# Fitting a nanobody to the helices of PatD

A helical surface that mixes greasy and charged side chains asks two things of a binder: cover the hydrocarbon, and leave the polar groups with water or a partner. This site on PatD, a heterocyst frequency control protein from Planktothrix, is such a surface.

Target sequence: MLSKSTSQAIDQFQNTLKQLHTTLILVPFDSTDLKQTFQQAKVTFQTQIMGINESDFDPPVESKIQSYLTETHKQMRLLEMDLKFLQASHQSATFRTRLTQIQNRLDLLLSYGEAILKDV

Starting nanobody: QVQLQESGGGLVQPGGSLRLSCAASGDISSIRLWGWYRQAPGHQRELVAVKIDEEHTGYTESVKGRFTISRDNARKMVYLQMNSLKPEDTAVYYCNANRRYRVSTTPTKDSYWGQGTQVTVSS

A model of the two together, with the target as the first chain:
């Protein structure tokens, strides 16, 4: 089972991802707002998620937390790259492709958090 | 497996208000994103407002401050309160429910649409 503090940390991170999602999907979006909402998610990930110690949990839960941390870290790195490419996109077709990729990545990140919170 | 039905459209003068309702039936527990879209004659359907939960909503710039999306989960209702209506708000308005955190105007297996309700803002 997840501890209360671990669940709260994941909830806080999920909220930053939801904020980023609503900022992004209503085009045109403010690039300053997009940078700020991503930075909020990144800081929350670094300060509250990366500090979760999976060894504090029994093996079935430990393994799920390890998978969550590994996959979420990967997706956050890729999301940062996607957002940099989005801001550099000057052609409408490229821009739309990047938006779709980012939406899919956010859906995946949100799904990871939903899954680990449900297993509590 | 979700069915949506909009209501509340009509003819209103500029500056007026309307409240659109979207009644959902079926199992809505898997819905992640609720939205309102609109389509004016000769234009593509566009996203107007989205809602994930009570803390996370978004609005297209042209309606920000004038429209409010809300939800009553117990009654399986989604609303769009439209204030300070302008002629450019004239359109068919569609309710949408999505099982993913995605927006799309194309049909998908994760997306459910209502039939639409006409809003006409005219003198």
């Amino acid at each position: 089972m997840l501890s209360k503090s671990t669940s709260q940390a994941i909830d806080q991170f999920q909220n930053t991802l939801k904020q980023l999602h609503t900022t992004l999907i209503l085009v045109p979006f403010d690039s300053t707002d997009l940078k700020q909402t991503f930075q909020q998610a990144k800081v929350t990930f670094q300060t509250q998620i990366m500090g979760i110690n999976e060894s504090d949990f029994d093996p079935p839960v430990e393994s799920k937390i390890q998978s969550y941390l590994t996959e979420t870290h990967k997706q956050m790195r890729l999301l940062e790259m996607d957002l940099k490419f989005l801001q550099a996109s000057h052609q409408s077709a490229t821009f739309r492709t990047r938006l779709t990729q980012i939406q899919n990545r956010l859906d995946l990140l949100l799904s990871y958090g939903e899954a680990i919170l449900k297993d509590v | 497996q979700v069915q949506l039905q909009e209501s509340g459209g009509g003819l209103v003068q500029p500056g007026g208000s309307l409240r659109l309702s979207c009644a959902a039936s079926g199992d809505i527990s898997s819905i992640r994103l609720w939205g309102w879209y609109r389509q004016a004659p000769g234009h593509q359907r566009e996203l107007v407002a989205v809602k994930i939960d009570e803390e996370h909503t978004g609005y297209t710039e042209s309606v920000k401050g004038r429209f409010t999306i809300s939800r009553d989960n117990a009654r399986k209702m989604v609303y769009l309160q439209m204030n300070s209506l302008k002629p450019e708000d004239t359109a068919v308005y569609y309710c949408n429910a999505n099982r993913r955190y995605r927006v799309s105007t194309t049909p998908t297996k994760d997306s459910y649409w209502g039939q639409g309700t006409q809003v006409t803002v005219s003198s």

Numbering runs sequentially along each chain, without an antibody scheme. Every structure and outcome here comes from computation, and none from experiment.

At the start, the nanobody's CDR2 lies along the target stretch from N15 to I25, CDR3 reaches target Q103, D107, L110 and E114, and CDR1 meets target H21 and E114. Each candidate makes substitutions in the template, the best design so far, and is compared with it.

## T to E at position 106

Q: Is T to E at position 106 predicted to help binding, hinder it, or neither?

A: It helps, and E106 enters the template. Neither side chain makes steady contact with the target from this CDR3 position, so the contacts leave the gain unexplained.

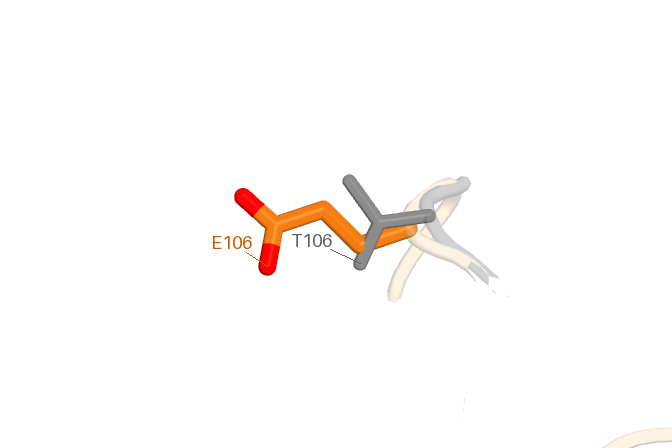
T to E at position 106, with no target residue close enough to draw; close-ups show the old side chain in gray, the new in orange and target residues in blue. Dashes in these pictures mark polar contacts in a single prediction; the text follows the consensus of the predictions, so the two can differ.

## R to Y at position 32

Q: What does R to Y at position 32 do to predicted binding?

A: It reduces it sharply. In CDR1, R32 rests against target E114 and forms a salt bridge with it, whereas neutral tyrosine only grazes it. Binder V103 also loses its backbone hydrogen bond to target Q103. The acid seems to need a positive partner.

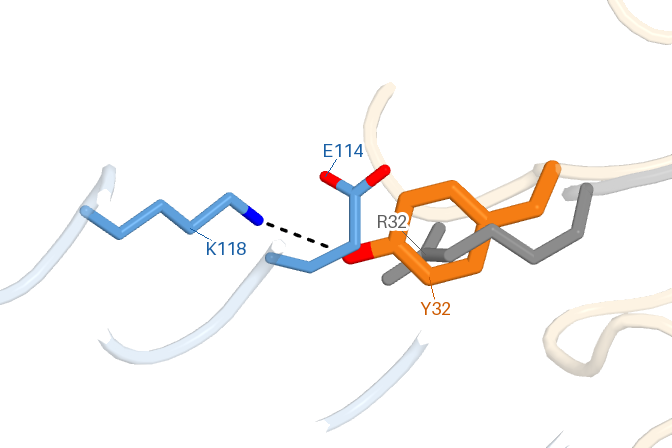
R to Y at position 32, with target E114 and K118.

## Y to L at position 101

Q: Which is predicted to bind more tightly, the template or Y to L at position 101?

A: The template, by far. Y101 in CDR3 lies against target H21, D107, L110 and E114, and hydrogen bonds to E114. Leucine keeps the backbone hydrogen bonds to target H21 and D107 but loses E114 altogether, probably because it lacks tyrosine's reach and hydroxyl.

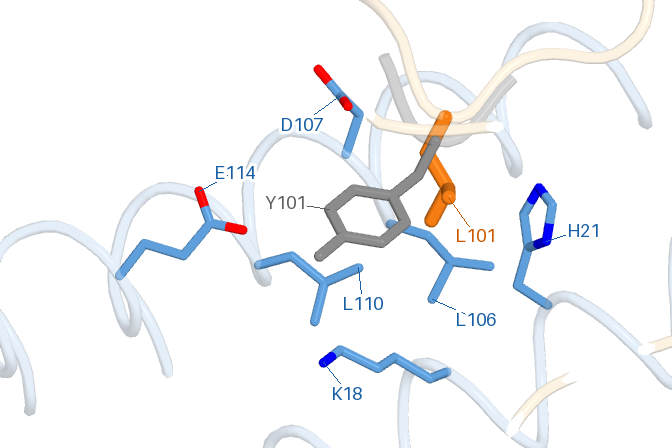
Y to L at position 101, with target residues including H21, D107, L110 and E114.

## Y to H at position 59, Y to F at position 101

Q: What is the computed verdict on Y to H at position 59 with Y to F at position 101?

A: A hindrance. Position 59 in CDR2 only brushes target L26 either way. F101 still lies against target D107, L110 and E114, but loses its packing on H21 and the hydrogen bond to E114. The missing hydroxyl is a plausible cause, though the two substitutions cannot be separated.

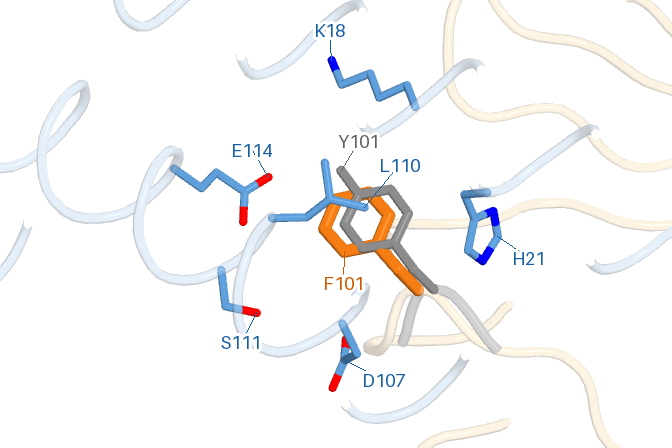
Y to F at position 101, with target residues including D107, L110 and E114.

## T to S at position 57

Q: How does modelled binding respond to T to S at position 57?

A: It weakens. Both residues hardly reach target T22, although binder R102 loses its salt bridge to target D107. Threonine's branched shape may steady CDR2, but the local contacts offer no explanation.

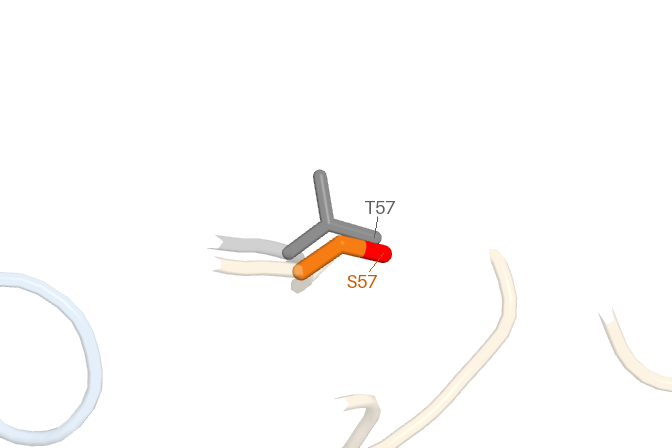
T to S at position 57, with no target residue near enough to draw.

## H to F at position 56

Q: Does the model favor the template or H to F at position 56?

A: The template, by a wide margin. H56 in CDR2 nestles against target N15, K18 and Q19 and hydrogen bonds to the N15 backbone. Phenylalanine keeps those neighbors but cannot make that bond, and binder L33 and Y101 slip off target H21. This polar patch appears to need more than a ring.

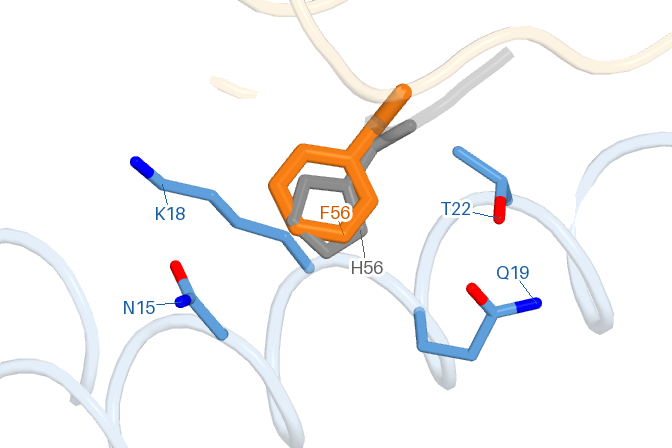
H to F at position 56, with target N15, K18, Q19 and T22.

## E to R at position 55, R to V at position 102

Q: Are E to R at position 55 and R to V at position 102 a predicted help or hindrance?

A: A help, and both join the template. Position 55 in CDR2 stays at the fringe, near target N15. In CDR3, R102 gives up a hydrogen bond to target N104 and a salt bridge to D107, while valine touches that area only lightly. Those losses don't explain a gain, and this pair alone cannot assign the credit.

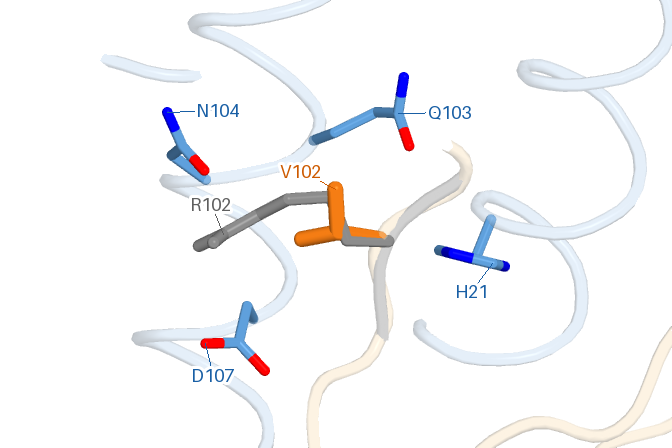
R to V at position 102, with target H21, Q103, N104 and D107.

## I to S at position 52

Q: What is the expected binding consequence of I to S at position 52?

A: Reduced binding. I52 in CDR2 presses against target K18 and H21, while serine scarcely reaches K18. A new hydrogen bond from binder R55 to target N15 does not compensate. Lysine's stem and histidine's ring probably benefit from a bulky nonpolar cover.

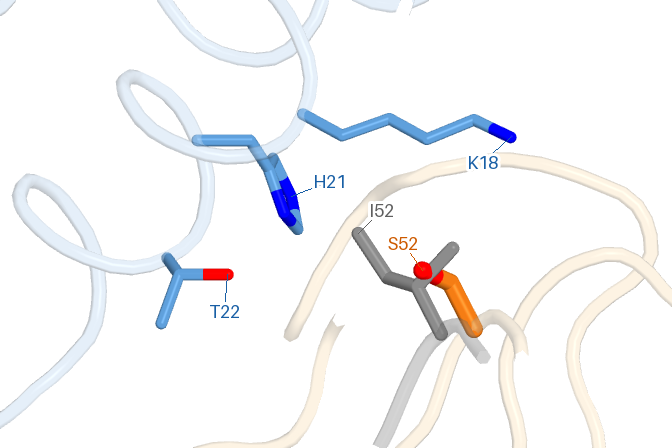
I to S at position 52, with target K18, H21 and T22.

## R to K at position 55, R to I at position 100

Q: How do R to K at position 55 and R to I at position 100 compare with the template in predicted binding?

A: They look equivalent, so the template stays. K55 remains peripheral. In CDR3, I100 loses arginine's salt bridge to target D107 but still leans on that residue. The bridge may be dispensable, or offset by new packing of binder Y101 on target H21 and binder V102 on target N104.

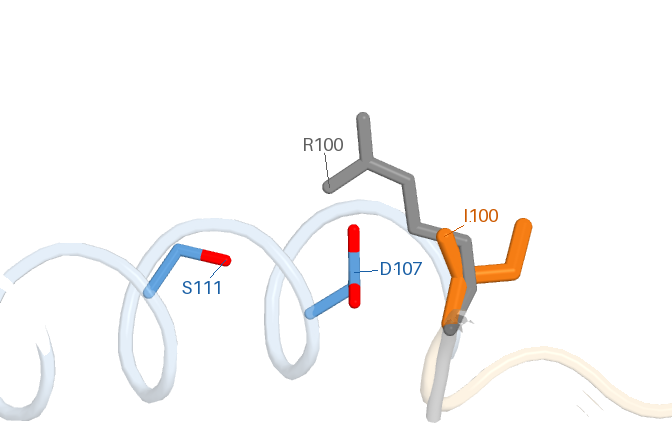
R to I at position 100, with target D107 and S111.

## R to K at position 32

Q: Does R to K at position 32 help or hinder in the model?

A: Neither, really, and R32 stays. Lysine loses the packing against target E114 but preserves the salt bridge. Set beside the tyrosine result, this suggests that charge matters more here than exact shape.

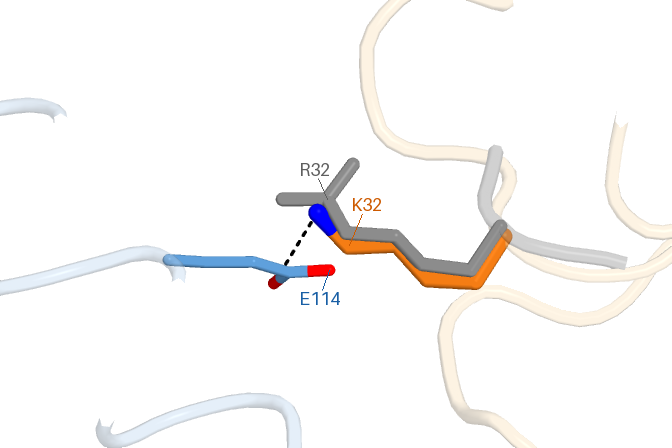
R to K at position 32, with target E114.

## L to I at position 33, D to Y at position 53

Q: What happens to computed binding with L to I at position 33 and D to Y at position 53?

A: It falls steeply. In CDR1, I33 draws back from target H21. In CDR2, Y53 trades aspartate's salt bridge with target K18 for packing there and a hydrogen bond to H21. Binder I52 also loses K18, and binder H56 its bond to target N15. The broken charge pair is a reasonable suspect, but either substitution could contribute.

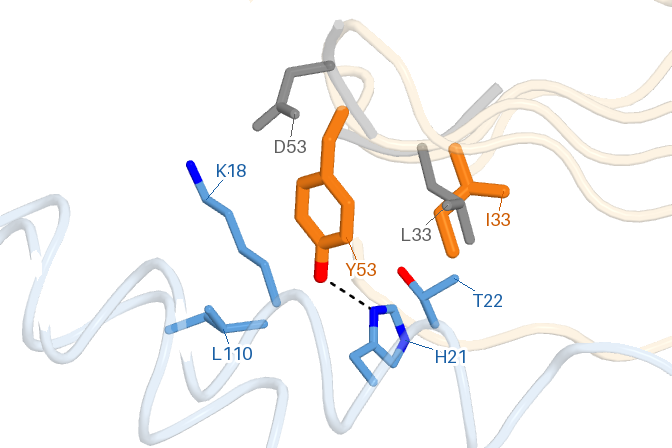
D to Y at position 53 and L to I at position 33, with target K18, H21, T22 and L110.

## V to I at position 50

Q: Which has the better predicted affinity, the template or V to I at position 50?

A: Neither, so V50 is retained. Isoleucine keeps this CDR2 position against target I25 and extends to T22. There seems to be room for the extra carbon, but little reward.

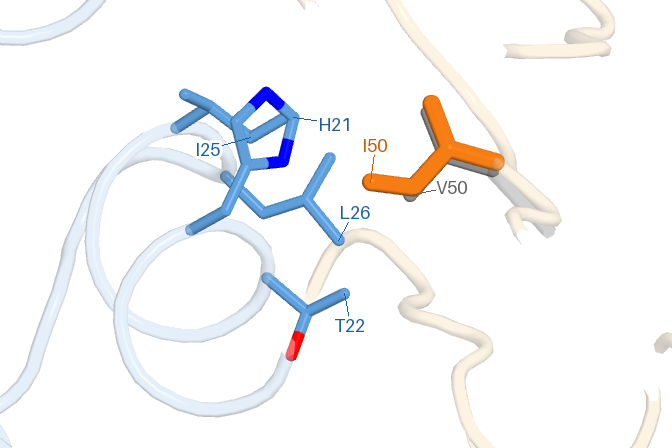
V to I at position 50, with target H21, T22, I25 and L26.

## R to K at position 100

Q: What is the model's verdict on R to K at position 100?

A: No real difference, and R100 stays. Like isoleucine, lysine rests on target D107 without a salt bridge. Made alone, this substitution strengthens the inference that the bridge is optional.

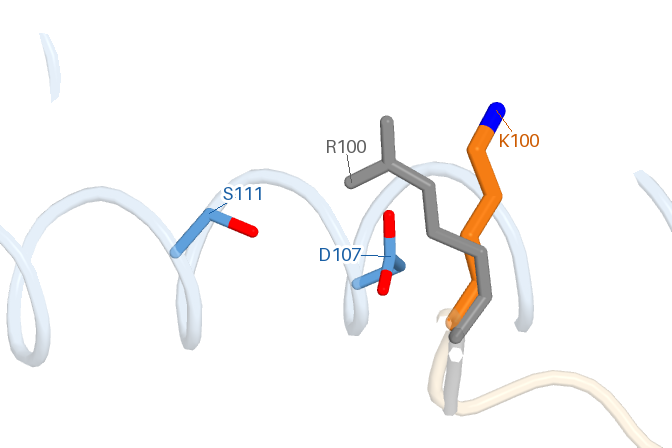
R to K at position 100, with target D107 and S111.

## H to K at position 56, V to Y at position 102

Q: What is the predicted effect of H to K at position 56 with V to Y at position 102?

A: Greatly reduced binding, in a different pose. K56 now meets target L26 and forms salt bridges with target D30 and D33, while Y102 takes over H56's old patch at target N15, K18 and Q19. With the whole nanobody repositioned, neither substitution can be singled out.

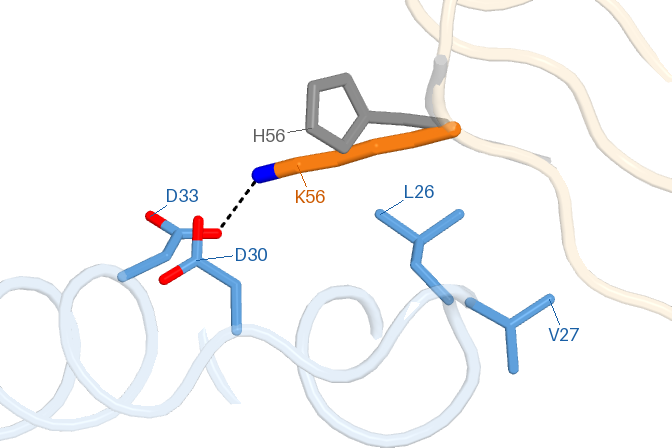
H to K at position 56, with the old binder laid onto the new pose beside target L26, V27, D30 and D33.

## T to V at position 57

Q: Is the template or T to V at position 57 expected to bind more tightly?

A: They come out level, and T57 remains. Valine also only skims target T22. It shares threonine's branching, while serine shares its hydroxyl, so shape is probably what counts.

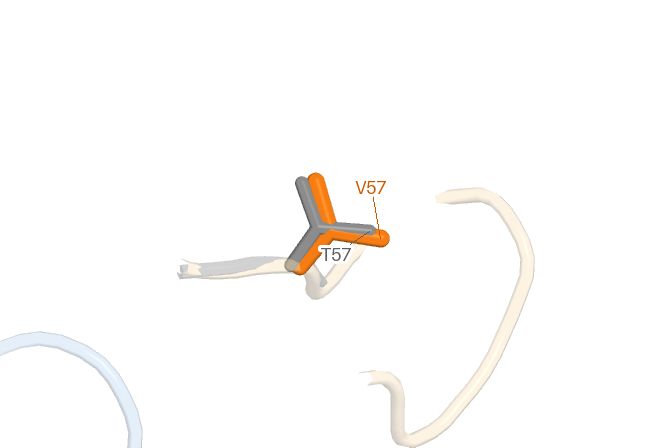
T to V at position 57, with no target residue close enough to draw.

## V to S at position 103

Q: Is V to S at position 103 a computed help or hindrance?

A: Neither, and the template keeps valine. In CDR3, serine loses the packing against target I25, retains the backbone hydrogen bond to target Q103, and adds a side-chain bond to it. The polar gain may balance the nonpolar loss.

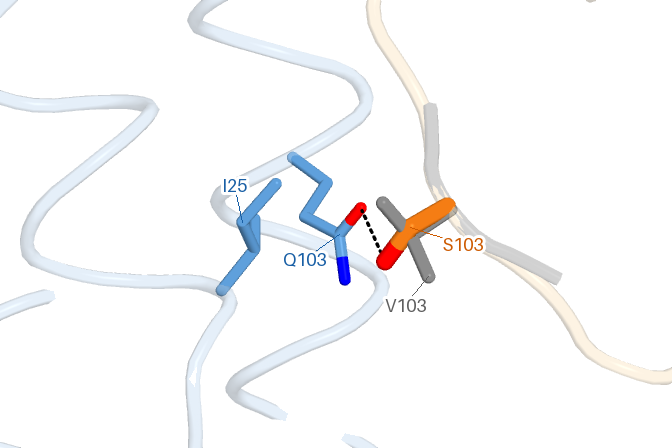
V to S at position 103, with target I25 and Q103.

## Y to D at position 59

Q: How does Y to D at position 59 affect predicted binding?

A: It enhances it, and D59 enters the template. Aspartate, like tyrosine, has little contact with target L26. Binder V50 shifts from target I25 to L26, and binder L33 and I52 ease off target H21. The nanobody may settle differently, but these contacts give no clear reason for the gain.

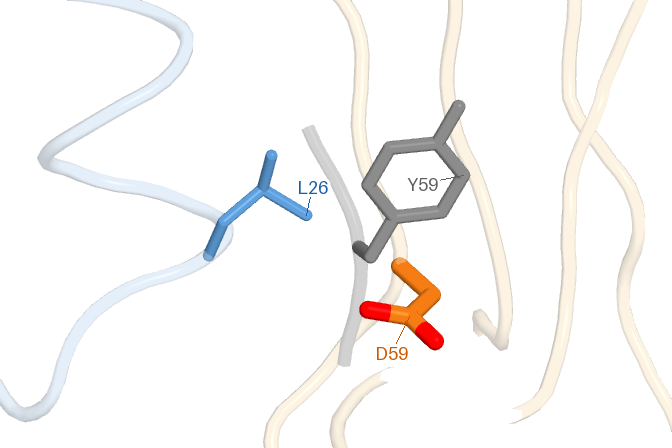
Y to D at position 59, with target L26.

## R to E at position 55

Q: Which does the prediction prefer, the template or R to E at position 55?

A: Neither, so R55 stays. Both residues just brush target N15 and Q19. Since restoring glutamate makes little difference, V102 is the likelier source of the earlier paired gain, although the template has since acquired D59.

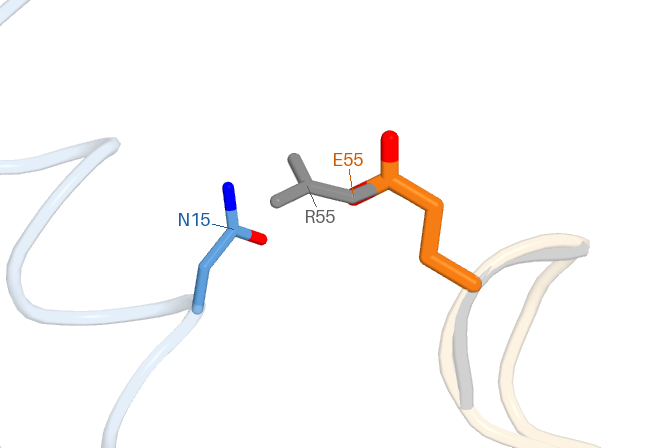
R to E at position 55, with target N15.

## The best design

The best design carries E to R at position 55, Y to D at 59, R to V at 102 and T to E at 106. It is predicted to bind far better than the start, with a confidently modelled interface.

Its sequence: QVQLQESGGGLVQPGGSLRLSCAASGDISSIRLWGWYRQAPGHQRELVAVKIDERHTGDTESVKGRFTISRDNARKMVYLQMNSLKPEDTAVYYCNANRRYVVSTEPTKDSYWGQGTQVTVSS

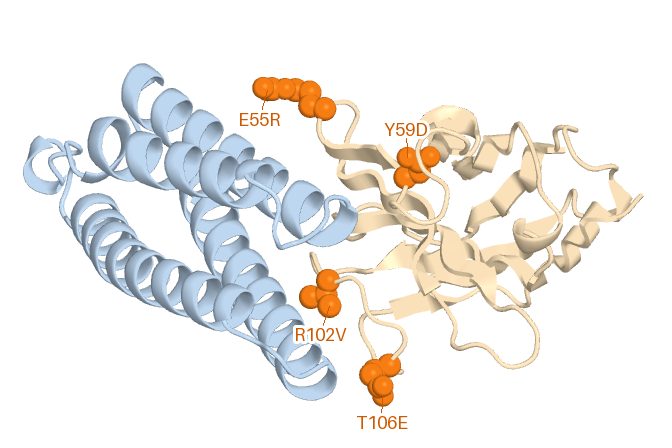
The whole final complex, with the target in pale blue, the binder in pale orange and side chains that differ from the start as orange spheres.

## What PatD wants from a binder

The predictions favor a positive side chain, R or K, at binder position 32 facing target E114, and tyrosine at 101 spanning target D107, L110 and E114. Around target K18 they favor a bulky hydrophobe at binder 52 and a hydrogen-bonding histidine at 56 that reaches the target's N15 backbone. Aspartate at 53 also looks worth keeping, though it is only changed as part of a pair.

Binder positions 50, 55, 100 and 103 tolerate the alternatives tried, and 57 prefers a branched residue. D59, E106 and probably V102 are favored, for reasons the contacts do not reveal.

The predictions argue against removing the charge at 32, shrinking 52, or putting purely nonpolar side chains at 56 and 101. They also caution against treating every salt bridge alike: the one to target E114 appears important, while those to target D107 appear expendable.